Biochemist: The target is a bacterial DUF72 domain-containing protein: MQRRELEYLSRQMNSAEINGSFYSLQRPERYRAWVEQTPDGFVFAVKGGRYITHMKQLRDVEVPLANFFASGVLALGEKLGPILWQLPPRLVFDAERLRAFFDLLPRTTQAAAELAKKHDDKLKGEPHTDSGPERPLRYALEVRHPSFRSPEFFDLLRGNGIASVVADSAGTWITLEEVTADFVYVRLHGDEELYASGYSEQALQRWAEKIRKWQDGKRDAYVYFDNDIKVKAPGDAIRLAEILS

The starting binder is a nanobody, numbered sequentially along its chain: QVQLVESGGGVVQPGRSLRLSCAASGSKYTLAVMGWYRQAPGKQRELVASISVGDGSTNYADSVKGRFTISRDNSKNTMYLQMNSLKPEDTAVYYCYAIYLLQLPDVSPPFALYWGQGTQVTVSS

Structure prediction before any mutation:
Amino acid sequence: MQRRELEYLSRQMNSAEINGSFYSLQRPERYRAWVEQTPDGFVFAVKGGRYITHMKQLRDVEVPLANFFASGVLALGEKLGPILWQLPPRLVFDAERLRAFFDLLPRTTQAAAELAKKHDDKLKGEPHTDSGPERPLRYALEVRHPSFRSPEFFDLLRGNGIASVVADSAGTWITLEEVTADFVYVRLHGDEELYASGYSEQALQRWAEKIRKWQDGKRDAYVYFDNDIKVKAPGDAIRLAEILS
Amino acid sequence: QVQLVESGGGVVQPGRSLRLSCAASGSKYTLAVMGWYRQAPGKQRELVASISVGDGSTNYADSVKGRFTISRDNSKNTMYLQMNSLKPEDTAVYYCYAIYLLQLPDVSPPFALYWGQGTQVTVSS
């Protein structure tokens, strides 16, 4: 029984967000290397490509989505966690656009593998179109334009089971704190300075209180620190996990 | 891939000392932190001590300050916990842990946590 408590702490700590996928399509061997580098039970969130969110602004993205999945996301297997779509700060809330995008998103690894077969020749290596055992896919949406502070937006997310991302950007962009799915996704970019500052004990206590409330005894929480210029994120992550346990 | 092997546990009388070792192997990626947790029967786990690989800074639980010393042999990726003036309250399974930096910048946060299998320390007359 003592070992189970340590395994629980490990699972709270052993998660990371893959960000390289935002900048370029990765290759399946890269995803497999991440799997090999990490212990059993590790979970990777995957940031969706900026071509989809920033260049195409979610329009006409079926083939871009096929390329994204074919690039190796499914090679993460049991370690595949939520997929994050971060929208640019100037993209305003448009319900019809979001509905169309959400309708394209595969909700299982089998559906994602079928979509991946529609890829084009932008992949640099052999595509990965194998679903593995069927598992559900989870999505989180990070928005940065003030127009998303809207009951209609949150209702749309809830109707689609997509998590509204809670992001602490040190005041740079809006912060939304609505629970819209059966899990919570939090991005902590620095308490006082975007990407640079660590979090004080008091700040971690306040975040832990909020996360505990949002979990409501039943929801997974995916919490990612990105304040790592001087390797501060490991300490902050350990401390937050201790507070939440 | 990563393996953490603890040694040095055992049964000792109160007031005596033990030295625990933890050897880390199996990864070419950078160790960032090593440390010890312990768990006594029926109690929650607690952090005992940790050491940062970069600057050598240490952290100790209040219950062990002044009695335990964590140190590291940089050349062997081996960490030690010198446990002096042992008390019955120190009886627990001691678990080594290590945090490795993953190759970055593609992943955030860029680390993974690994545990050893644990070694029993029993302090009794």

Where does it sit?

Structural biologist: Its CDR3 loop runs along the target strand containing Glu17, among neighboring helices and loops. All structures and outcomes here are computed, with no experiments behind them.

Biochemist: Each mutant comes from the best design so far, the parent. What do S52R and P110A do?

Structural biologist: Neither Ser52 in CDR2 nor Pro110 in CDR3 holds a steady contact. Predicted affinity increases, making this the parent. Arg52 forms a salt bridge with target Glu242, a plausible contributor, while Ala110 grazes target Ala16 and Phe42.

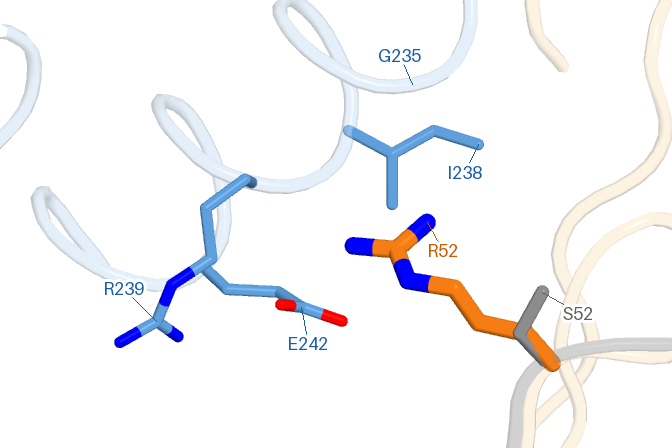
S52R near target Glu242, with the old binder laid onto the new pose (old side chain gray, new orange, target blue). The close-ups each come from a single predicted structure, whose polar contacts are dashed; the text counts only contacts that most of the models share.

Biochemist: And V33T with L102A?

Structural biologist: Val33 in CDR1 touches target Ile238, and Leu102 in CDR3 touches target Thr38. The pair is predicted to be deleterious. Thr33 keeps its contact but Ala102 does not, so lost packing may be responsible.

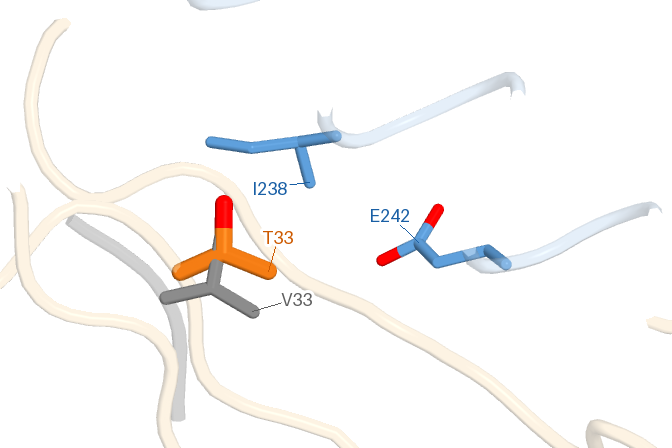
V33T beside target Ile238 and Glu242.

Biochemist: What about Y29F in CDR1, with D106N, F111Y and L113F in CDR3?

Structural biologist: Tyr29 meets target Gln37, and Asp106 pairs backbones with target Asn19 and Gly20. Phe111 covers target Met13, Pro234, Ala237 and Ile238; Leu113 meets target Leu9, Met13 and Asn14. The set is predicted to be neutral, so the parent stays. The backbone bonds at 106 and 113 survive, and gains such as Asn106 bonding to target Gln26 may offset losses, including Arg52's salt bridge.

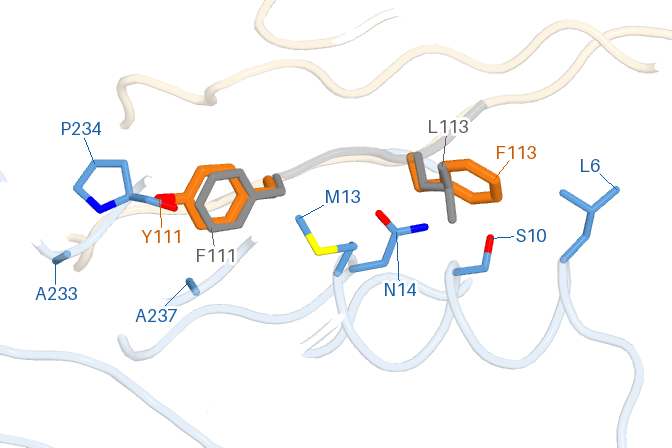
F111Y and L113F near target Met13, Asn14 and Pro234.

Biochemist: V107N and A110L?

Structural biologist: Val107 nestles against target Ala16, Ile18 and Trp34, while Ala110 brushes target Ala16 and Phe42. This mutant is far less likely to bind, by the model. No reliable pose emerges, so I can only suspect that asparagine suits the hydrophobic patch poorly or leucine crowds the loop.

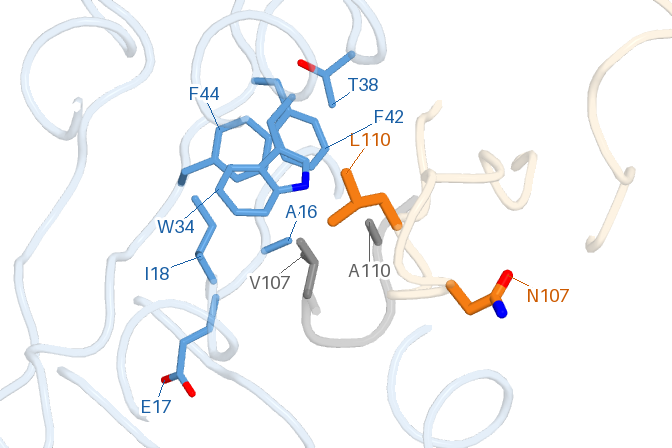
V107N and A110L laid onto the parent's pose, near target Ile18, Trp34 and Phe42.

Biochemist: How about Y29S, Y97N, L104A and D106T?

Structural biologist: Tyr29 touches target Gln37, Tyr97 skims target Glu242, Leu104 rests on target Gln37 and Phe44, and Asp106 bonds to target Asn19 and Gly20. Predicted affinity decreases sharply. The binder cannot be placed with confidence; shrinking three large side chains may remove too much packing.

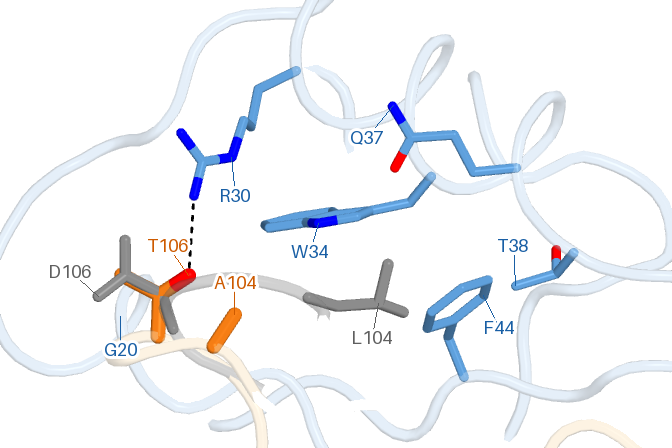
D106T and L104A near target Gly20, Gln37 and Phe44.

Biochemist: A112K with Y114E?

Structural biologist: Ala112 lies against target Pro39, which Tyr114 only grazes. The changes are predicted to impair binding. Lys112 still reaches that proline, but Glu114 has no stable partner. Charges may suit this nonpolar spot poorly.

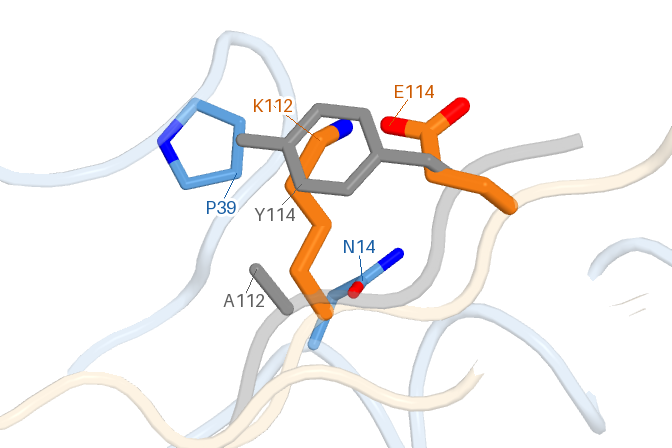
A112K and Y114E near target Asn14 and Pro39.

Biochemist: P105W and S108R?

Structural biologist: Pro105 contacts target Arg30 and Trp34, and Ser108 pairs backbones with target Glu17. The mutant is predicted to bind more weakly. Trp105 retains those contacts. Arg108 gains a salt bridge to target Asp226 but loses the backbone pairing, which may matter more, and Arg52's bridge also goes.

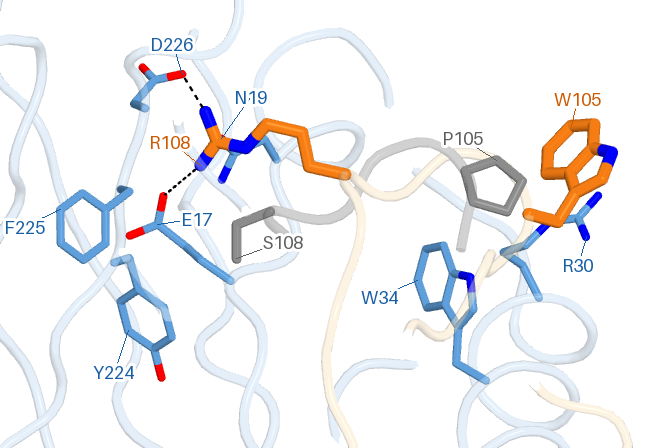
S108R and P105W near target Glu17, Trp34 and Asp226.

Biochemist: What of L104Q with S108H?

Structural biologist: Leu104 leans on target Gln37 and Phe44, and Ser108 on target Glu17. Predicted affinity decreases. Gln104 hydrogen-bonds to target Trp34 and Gln37, while His108 keeps the pairing and bonds to target Glu17, Asn19 and Asp226. Burying polar groups strips away their water, so these bonds may not repay the lost hydrophobic contact.

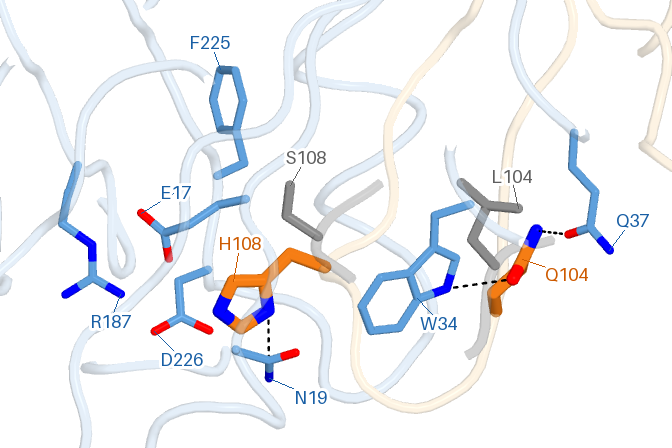
S108H and L104Q near target Glu17, Gln37 and Asp226.

Biochemist: And L104A with L113W?

Structural biologist: Leu104 has those same partners, and Leu113 sits on target Leu9 and Met13. This is predicted to be deleterious. Ala104 loses contact, and Trp113 lies against target Met13 and Asn14, leaving Leu9. Losing the leucine at 104 is again a plausible cause.

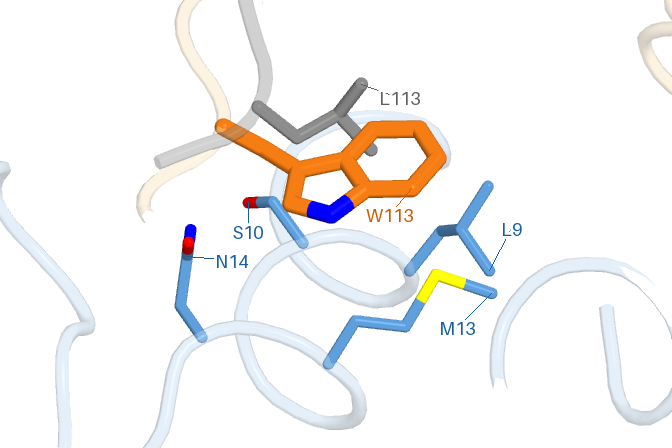
L113W near target Leu9, Met13 and Asn14.

Biochemist: F111V and L113D?

Structural biologist: Phe111 spans target Met13, Pro234, Ala237 and Ile238; Leu113 touches target Leu9 and Met13, its backbone bonding to target Asn14. The mutant is predicted to bind more tightly and becomes the parent. Val111 keeps most of the packing and pairs backbones with target Asn14, to which Asp113 adds a side-chain hydrogen bond. The smaller, strand-favoring valine may let the backbones approach.

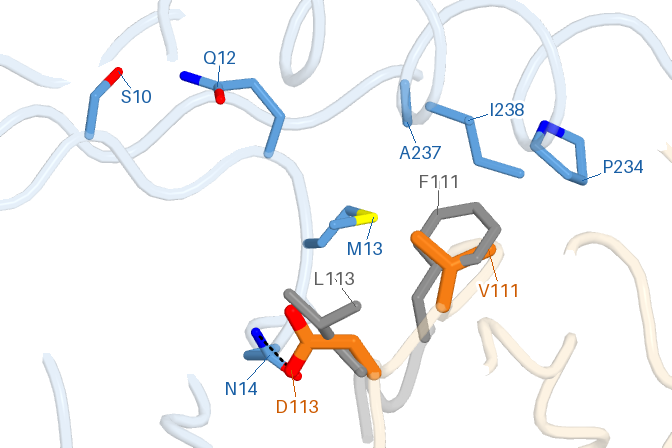
F111V and L113D near target Met13, Asn14 and Ile238.

Biochemist: How do A112F and Y114L fare?

Structural biologist: Both old residues touch target Pro39, and Ala112 also reaches target Phe42. Predicted affinity is essentially unchanged, so the parent remains. Phe112 trades target Phe42 for Asn14, and Leu114 disengages. New CDR1 contacts with target Ile238 and Glu242 may compensate.

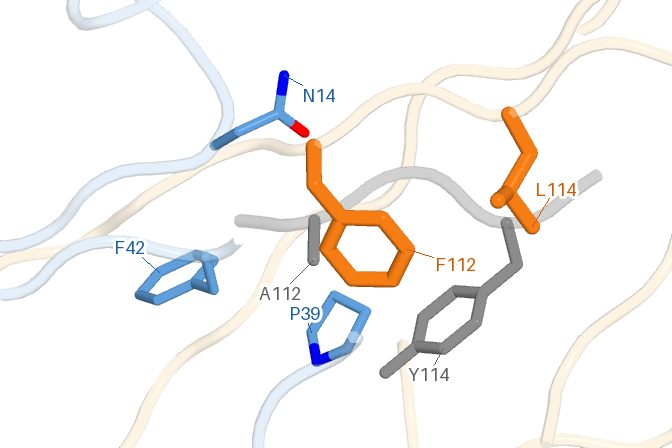
A112F and Y114L near target Asn14, Pro39 and Phe42.

Biochemist: I99L with A112L?

Structural biologist: Ile99 contacts target Met13 and Ile238; Ala112 contacts target Pro39 and Phe42. The pair is predicted to be beneficial and is carried forward. Leu99 shifts to target Glu242. Leu112 keeps both partners and perhaps fills the space better, though the contacts offer no clear explanation.

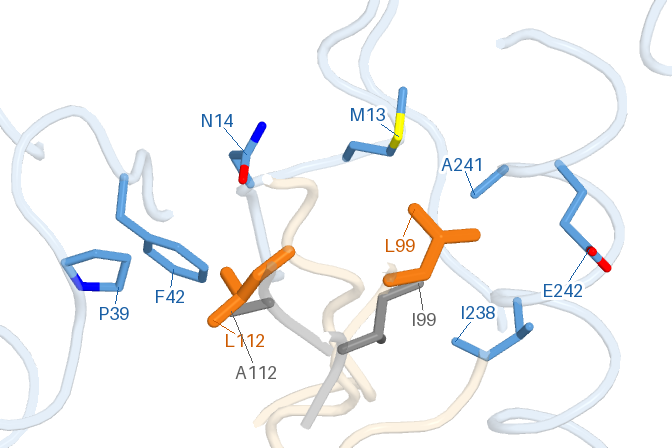
A112L and I99L near target Pro39, Phe42 and Glu242.

Biochemist: What about A32Q, V33T, Y97W and V107T?

Structural biologist: Ala32 touches target Ile238. Val33 meets target Glu242, which Tyr97 skims, and Val107 rests on target Ala16 and Trp34. Together the changes are predicted to improve binding, giving a new parent. Gln32 keeps its contact, Thr33 hydrogen-bonds to target Glu242, and Trp97 covers target Glu242 and Ser245. Thr107, shaped like valine, fits against target Ile18 and Trp34. Fuller engagement of the glutamate may help, but no change is isolated.

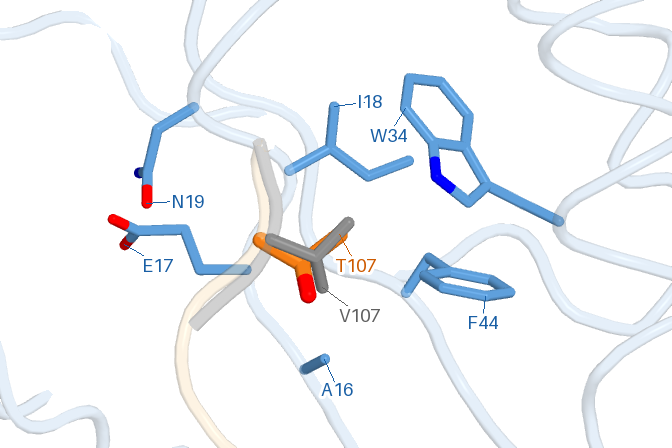
V107T near target Ala16, Ile18 and Trp34.

Biochemist: R52S and S108A?

Structural biologist: Arg52 bridges to target Glu242, though close to the like-charged target Arg239. Ser108 bonds to target Glu17 and touches target Tyr224. This mutant is less likely to bind, by the model. Ser52 makes no lasting contact; Ala108 keeps the backbone pairing and adds a backbone bond to target Asn19, but lacks serine's hydroxyl bond. Either loss could be responsible.

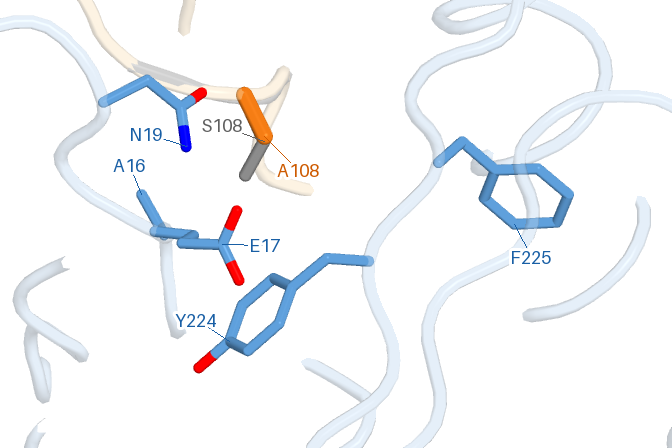
S108A near target Glu17, Asn19 and Tyr224.

Biochemist: Which design comes out best?

Structural biologist: The one carrying A32Q, V33T, S52R, Y97W, I99L, V107T, P110A, F111V, A112L and L113D. Its interface is confidently modelled, and it is predicted to bind far more tightly than the start.

Its sequence is: QVQLVESGGGVVQPGRSLRLSCAASGSKYTLQTMGWYRQAPGKQRELVASIRVGDGSTNYADSVKGRFTISRDNSKNTMYLQMNSLKPEDTAVYYCWALYLLQLPDTSPAVLDYWGQGTQVTVSS

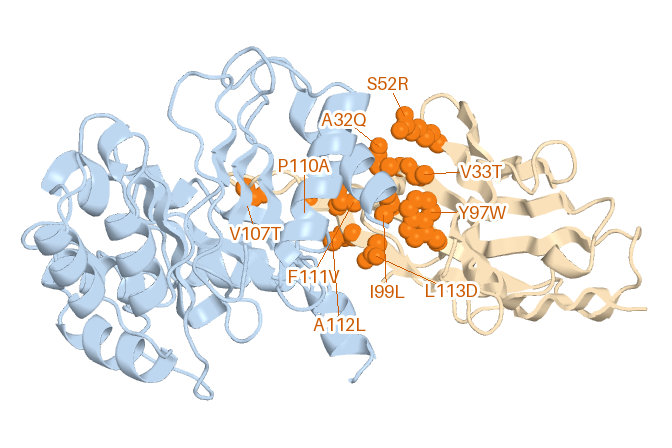
The final complex, target pale blue and binder pale orange, with side chains that differ from the start as orange spheres.

Biochemist: So what does this target want from a binder?

Structural biologist: The predictions favor a CDR3 whose positions 106, 108 and 111 pair backbones with target Asn19 and Gly20, Glu17, and Asn14, respectively. They favor compact side chains along that stretch: threonine or valine at 107, serine at 108, alanine at 110 and valine at 111. Binder leucines at 102, 104 and 112 cover the target surface from Trp34 to Phe44, and Asp113 bonds to target Asn14. Binder Arg52, Thr33, Trp97 and Leu99 surround target Glu242 with charge, a hydrogen bond and packing.

The predictions disfavor mutants that shorten the leucines at 102 or 104, make 104 polar, enlarge 108, put charges at 112 and 114, or combine Asn107 with Leu110. Because the changes come in groups, each single-position preference remains an inference.